# Side-chain replacements in a minibinder against a lysozyme inhibitor domain protein

The starting design is a 65-residue minibinder that lays two helices across the strands and neighboring loops of its target, a C-type lysozyme inhibitor domain-containing protein from Gammaproteobacteria. All structures and binding changes described here are computed predictions, not experimental observations.

Target sequence: MKPLWMTGALVLLSGCAHFMPTAQPQTLHYQCGTMPLTVTLNPGQKVDSVTFLLDGEPHTLPQVPAASGTRYSDDRYTFWSKGQQAFIVRGDRIIVNDCVLQ

Starting design: SNDDANAAKKRRLKNFAFRIYRYIRRRIEAAADDGDDDAEAKERALEILEAFLFSMLRYIDELFQ

Predicted complex (target, then binder):
């Protein structure tokens, strides 16, 4: 007879999966000089992404490798944060600076 | 006002620092395009460059406090 405790171990693994935290979008509030900036961090299966409104237009940028801080970028825009600070680049120019996490 | 003028000066100085970063980054990335197996050396150079960029940005913030 196989011991009953082997079945119990399988149930515990299933129970742990039920209690594992589900990745949820996070909302961060930055103040960039006089401009408030609300940023949503979206968990992804392969890479995370960030979403923010700029001049009423939504931008969603995938996370890219960075040696310092956390960087999200597509072919036009970059959102780059380190600690409580962040900035936004369009092309090769910083267009939103002095962002401080609130 | 003086606050607006200072904000514009700070932004221009940060953009100048970012242009320096961008120029150096392009040189580092161009070296990697020569098919060299120095990917580790490139990564270390990018780490130093990114740390330097953030140090410059922080220094500029302190100048305008």

On binder helix 1, F18 rests against target F87, V89, D92 and I94, Y21 meets target W80, and basic side chains pair with target D92 and D98. On helix 2, L53, F54 and L57 cover the target's aromatic W80 and F87, while E50 engages target R71 and the loop at A67 and S68.

Each candidate is made from the baseline, the best design so far, and compared with it. Replacements are always in the binder.

## E47->D, F54->Y and D61->Q

When E47->D, F54->Y and D61->Q are modeled together, the complex is strongly destabilized. In the baseline, E47 touches target A67, F54 lies among target S68, W80, K82 and F87, and D61 sits near the like-charged target D98. The candidate cannot be placed reliably, so its contacts are unknown. Glutamine should relieve the repulsion, which suggests that the cost lies in the shorter acid or the added hydroxyl.

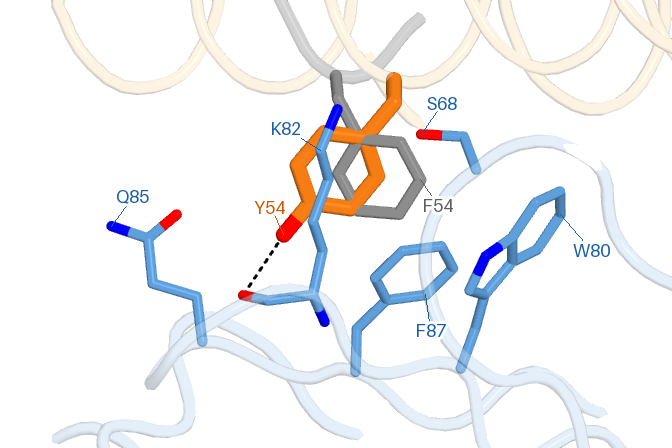
F54->Y, with the old side chain in gray, the new one in orange, and target S68, W80, K82, Q85 and F87 in blue. In every panel, a dashed line is a polar contact in that particular model; the text counts only contacts that most of the models share.

## N15->I, L46->Y and D61->L

Predicted binding after N15->I, L46->Y and D61->L is greatly reduced. Baseline N15 hydrogen-bonds to the backbone of target I94, which an isoleucine side chain cannot do. L46 only grazes target A67, and leucine at 61 offers target D98 no polar partner. No dependable arrangement emerges to show which replacement matters.

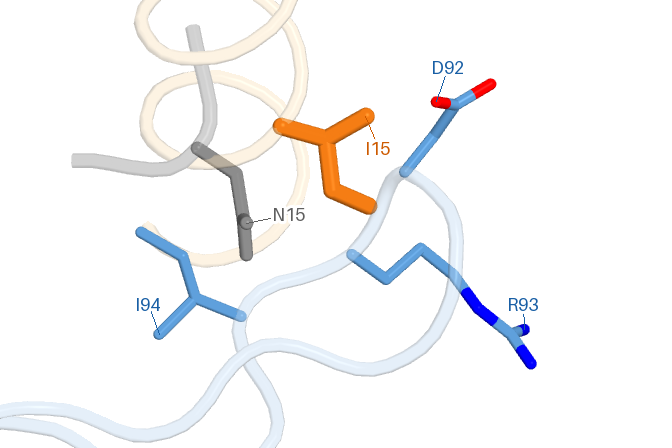
N15->I beside target D92, R93 and I94.

## L57->S

In simulations, the L57->S candidate is predicted to bind less favorably than the baseline. The leucine, on helix 2, leans against the ring of target F87. The new geometry is uncertain, but small, polar serine probably leaves that hydrophobic surface poorly covered.

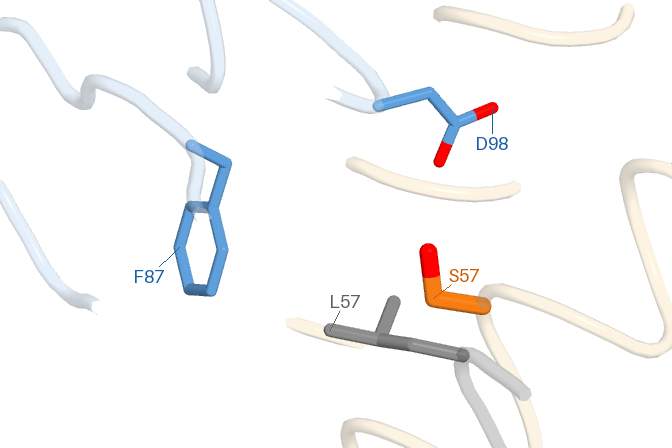
L57->S with target F87 and D98.

## R26->K, E50->V and F54->Y

With R26->K, E50->V and F54->Y, the modeled complex is much less stable. Lysine keeps the charge with which R26 pairs with target D92. Valine, however, can reproduce neither the E50 salt bridge to target R71 nor its hydrogen bonds to the backbone of target A67 and S68. That is a plausible cost, but the candidate has no well-defined position, and tyrosine at 54 may also contribute.

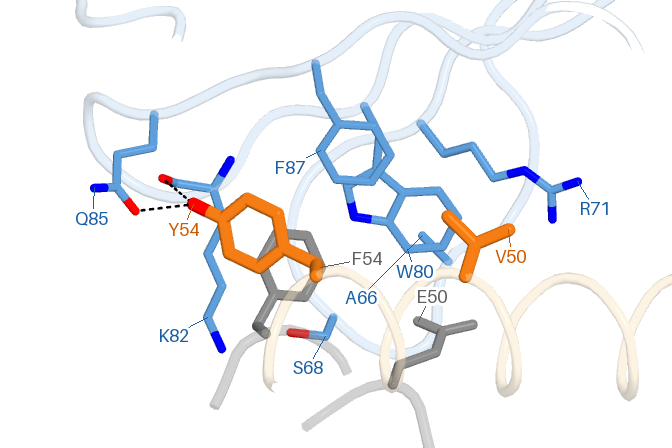
F54->Y and E50->V among target S68, R71, W80, K82 and F87.

## F18->H, F54->Q and L57->M

After F18->H, F54->Q and L57->M, binding is expected to fall sharply. All three original side chains touch target F87. Making both phenylalanines polar and the leucine more flexible probably loosens this hydrophobic cluster, although the new contacts cannot be assigned.

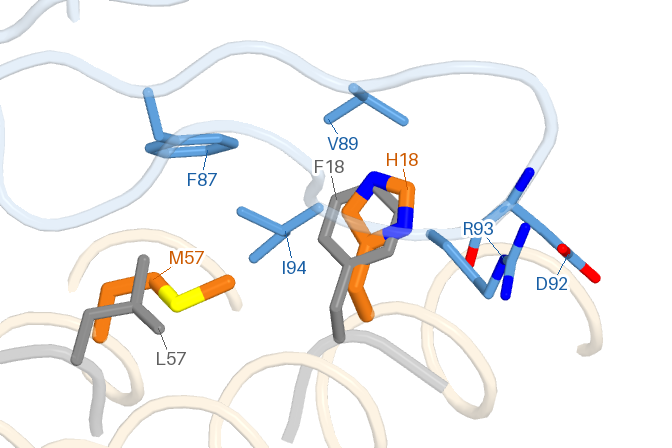
F18->H and L57->M near target F87, V89, D92 and I94.

## R11->V, R22->Q and E50->R

The candidate with R11->V, R22->Q and E50->R is computed to bind far less favorably than the baseline. R11 only brushes target I95 and N97, whereas R22 and E50 form salt bridges with target D92 and R71, respectively. The candidate's placement is unresolved, but removing one charge pair and turning the other into a repulsion could explain the loss.

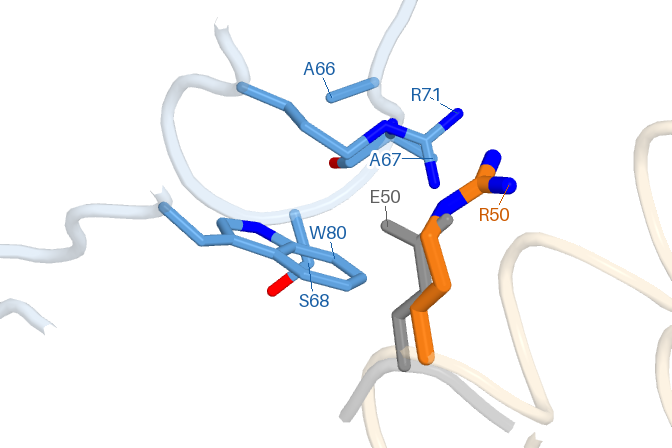
E50->R with target A66, A67, S68, R71 and W80.

## F16->E, F18->Y and D61->N

When F16->E, F18->Y and D61->N are modeled, the complex is stabilized. N61 hydrogen-bonds to target D98, where aspartate placed a like charge. Y18 keeps the phenylalanine's contacts with target F87, V89, D92 and I94, and position 16 has no lasting target contact in either form. Elsewhere, binder Y21 gains a hydrogen bond to target R71, while binder N15 loses its packing against target I94 but keeps the backbone bond.

Relief of repulsion is an attractive explanation, though no replacement is tested alone. All three pass into the new baseline.

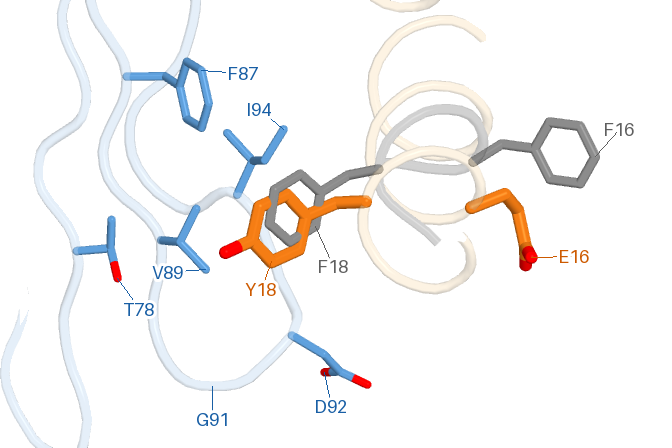
F18->Y and F16->E, with target F87, V89, D92 and I94.

## Y18->M

Computed binding after Y18->M is greatly reduced. The tyrosine spans target F87, V89, D92 and I94, and with methionine the binder finds no reliable seat. Both phenylalanine and tyrosine support these contacts, so the patch appears to need a broad, rigid ring, and hydrophobicity alone seems insufficient.

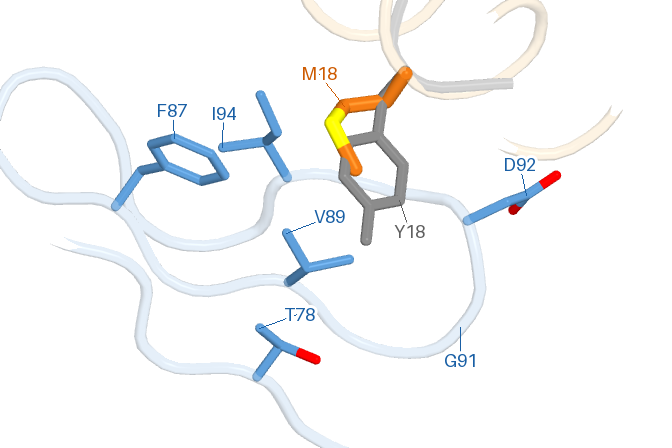
Y18->M against target F87, V89, D92 and I94.

## K14->R, F54->Y and N61->S

In simulations, K14->R, F54->Y and N61->S make predicted binding far less favorable. Baseline K14 hydrogen-bonds to target N97 and pairs with target D98. Arginine preserves its charge, but serine may be too short to keep the N61 bond to target D98. The new contacts are undetermined. F54->Y again accompanies a large loss, which makes the hydroxyl suspect without isolating its effect.

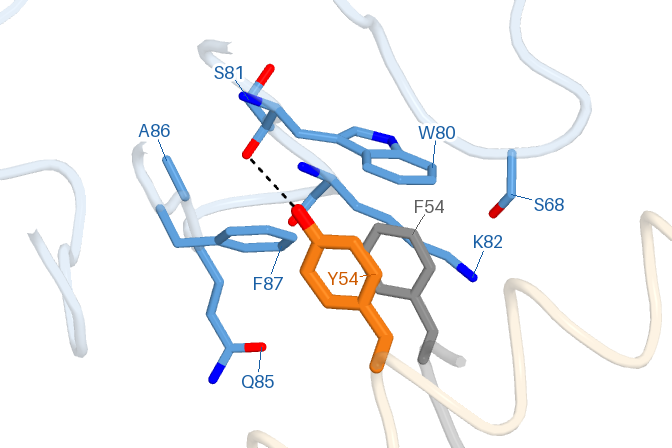
F54->Y amid target W80, S81, K82, Q85 and F87.

## Y21->F

With Y21->F, the modeled complex is destabilized. The ring still lies against target W80, but the hydrogen bond to target R71 disappears. Since only the hydroxyl is removed, that polar interaction is the likely source of the difference.

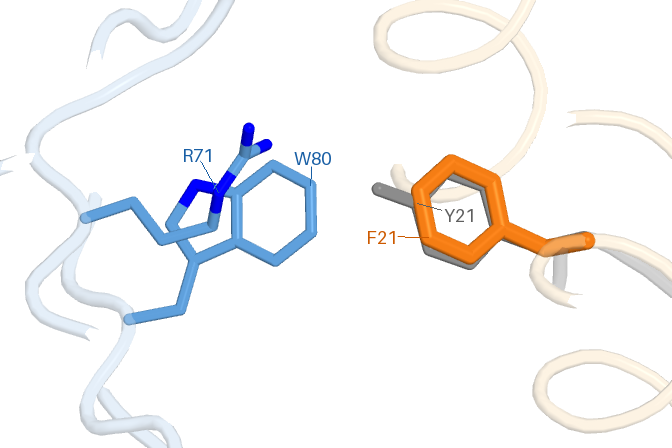
Y21->F beside target R71 and W80.

## N15->H, E50->M and L57->Y

Binding after N15->H, E50->M and L57->Y is predicted to be much weaker. Histidine may disturb the N15 bond to the backbone of target I94, methionine lacks the carboxylate that holds target R71 and the nearby loop, and tyrosine may crowd target F87. Without a trustworthy structure, these remain possibilities.

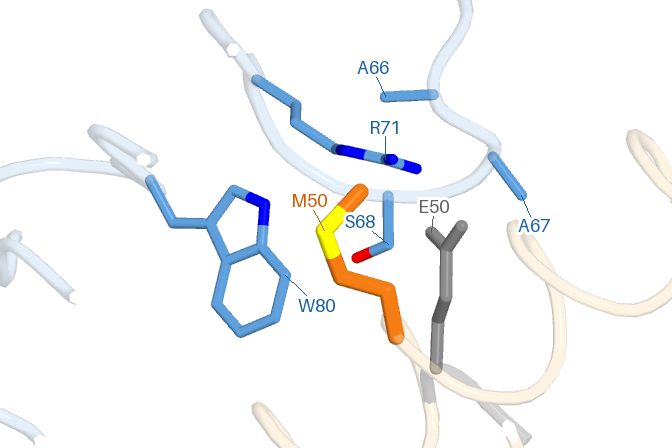
E50->M with target A66, A67, S68, R71 and W80.

## K14->L

In simulations, the K14->L candidate is predicted to bind far more favorably than the baseline. Leucine stays against target N97 but gives up the hydrogen bond to it and the salt bridge to target D98. On the same helix, K10, R19 and R22 lose interactions with target D98, D92 and G91, respectively. On helix 2, however, F54 now also reaches target S81 and Q85, and L57 reaches target I94.

Exposed salt bridges often contribute little because water competes for the charges. The binder may be trading them for a closer fit over the strands. This candidate becomes the baseline.

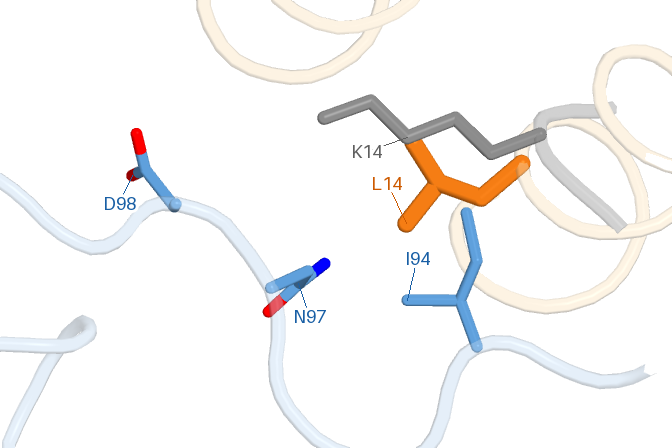
K14->L near target I94, N97 and D98.

## G35->D

When G35->D is modeled, the stability of the complex is essentially unaffected. Neither residue at this binder loop position makes persistent contact with the target, which is consistent with the result. The baseline keeps glycine.

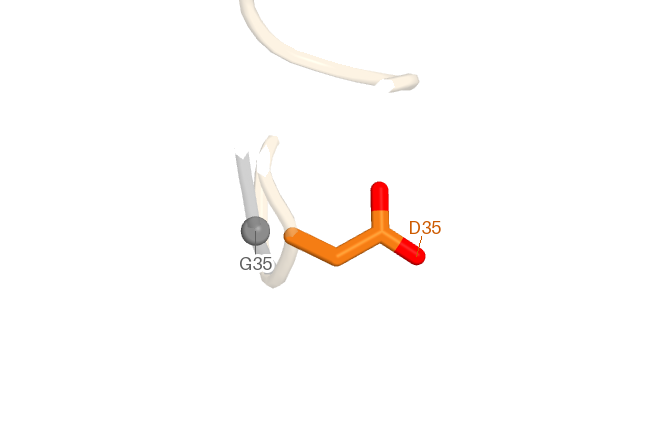
G35->D, with no target residue close enough to be drawn.

## R19->H, E47->Y and L57->I

Predicted binding after R19->H, E47->Y and L57->I is reduced. H19 loses a marginal contact with target D92, Y47 touches target S68 as well as A67, and I57 retains target F87 and I94. Elsewhere, binder Y18 parts from target F87 and binder F54 from target Q85. The replacements may therefore unsettle the central rings despite largely keeping their own contacts.

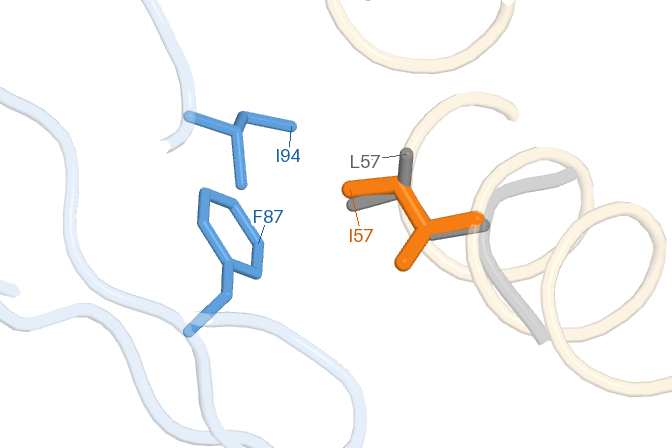
L57->I with target F87 and I94.

## L14->Y, N15->E and A51->T

The candidate with L14->Y, N15->E and A51->T is expected to bind far less favorably than the baseline. Y14 reaches target I94 and D98 as well as N97, and T51, like alanine, only skims target S68 and K82. E15 loses the asparagine's contact with target R93 and its bond to the backbone of target I94.

Binder K10 regains its salt bridge to target D98, and binder R22 bonds to the backbone of target D92, but binder F54 and L57 lose target Q85 and I94, respectively. The added contacts apparently fail to compensate for the lost bond and packing.

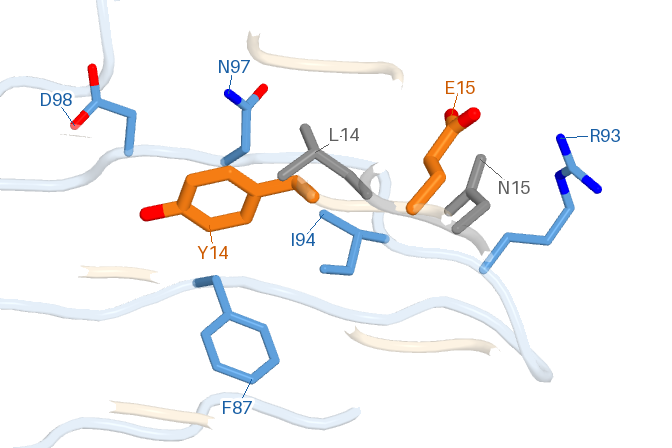
L14->Y and N15->E with target R93, I94, N97 and D98.

## N15->K, E47->F and F54->L

When N15->K, E47->F and F54->L are modeled, the complex is strongly destabilized. Lysine would put a positive charge beside target R93, phenylalanine would add bulk at target A67, and leucine would remove the ring spanning target W80, S81, K82, Q85 and F87. The binder's position is too uncertain to distinguish these effects.

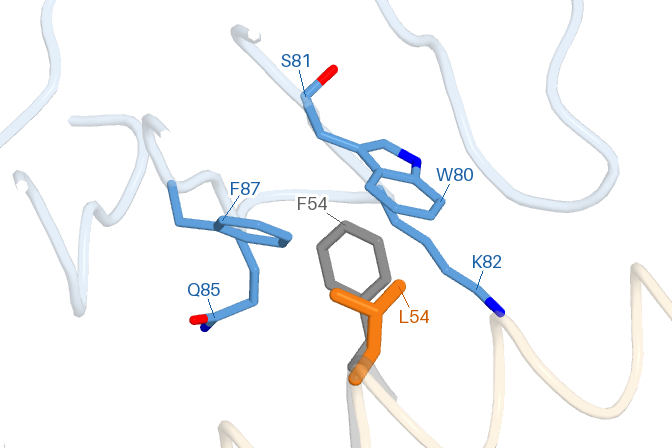
F54->L, laid onto the earlier design's pose, with target W80, S81, K82, Q85 and F87.

## The design with K14->L, F16->E, F18->Y and D61->N

The best design overall carries these four replacements and is predicted to bind far more favorably than the start.

Final sequence: SNDDANAAKKRRLLNEAYRIYRYIRRRIEAAADDGDDDAEAKERALEILEAFLFSMLRYINELFQ

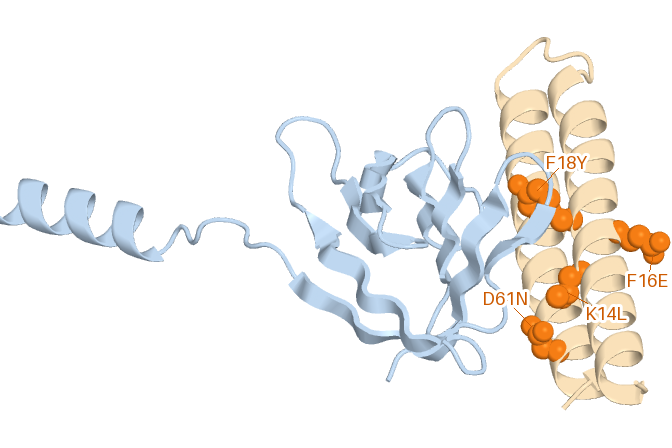
The whole final complex, with the target in pale blue, the binder in pale orange, and side chains that differ from the start as orange spheres.

The predictions favor a binder that covers target W80, F87, V89 and I94 with aromatic and aliphatic side chains. Single replacements support a ring at binder position 18, leucine over serine at 57, and tyrosine over phenylalanine at 21, although the Y21 hydrogen bond is not evident in the final complex. Leucine is strongly preferred to lysine at 14, beside target N97.

Evidence from combined replacements is less direct. It favors keeping binder F54 in the aromatic cluster, with N15 and E50 bonding to the target backbone and E50 also pairing with target R71. At 61 it favors neutral asparagine, which in the final complex hydrogen-bonds to target N97 and touches target D98. The predictions argue against stripping rings from the central patch, removing or reversing the charge at 50, and pursuing extra peripheral contacts at the expense of packing over the strands.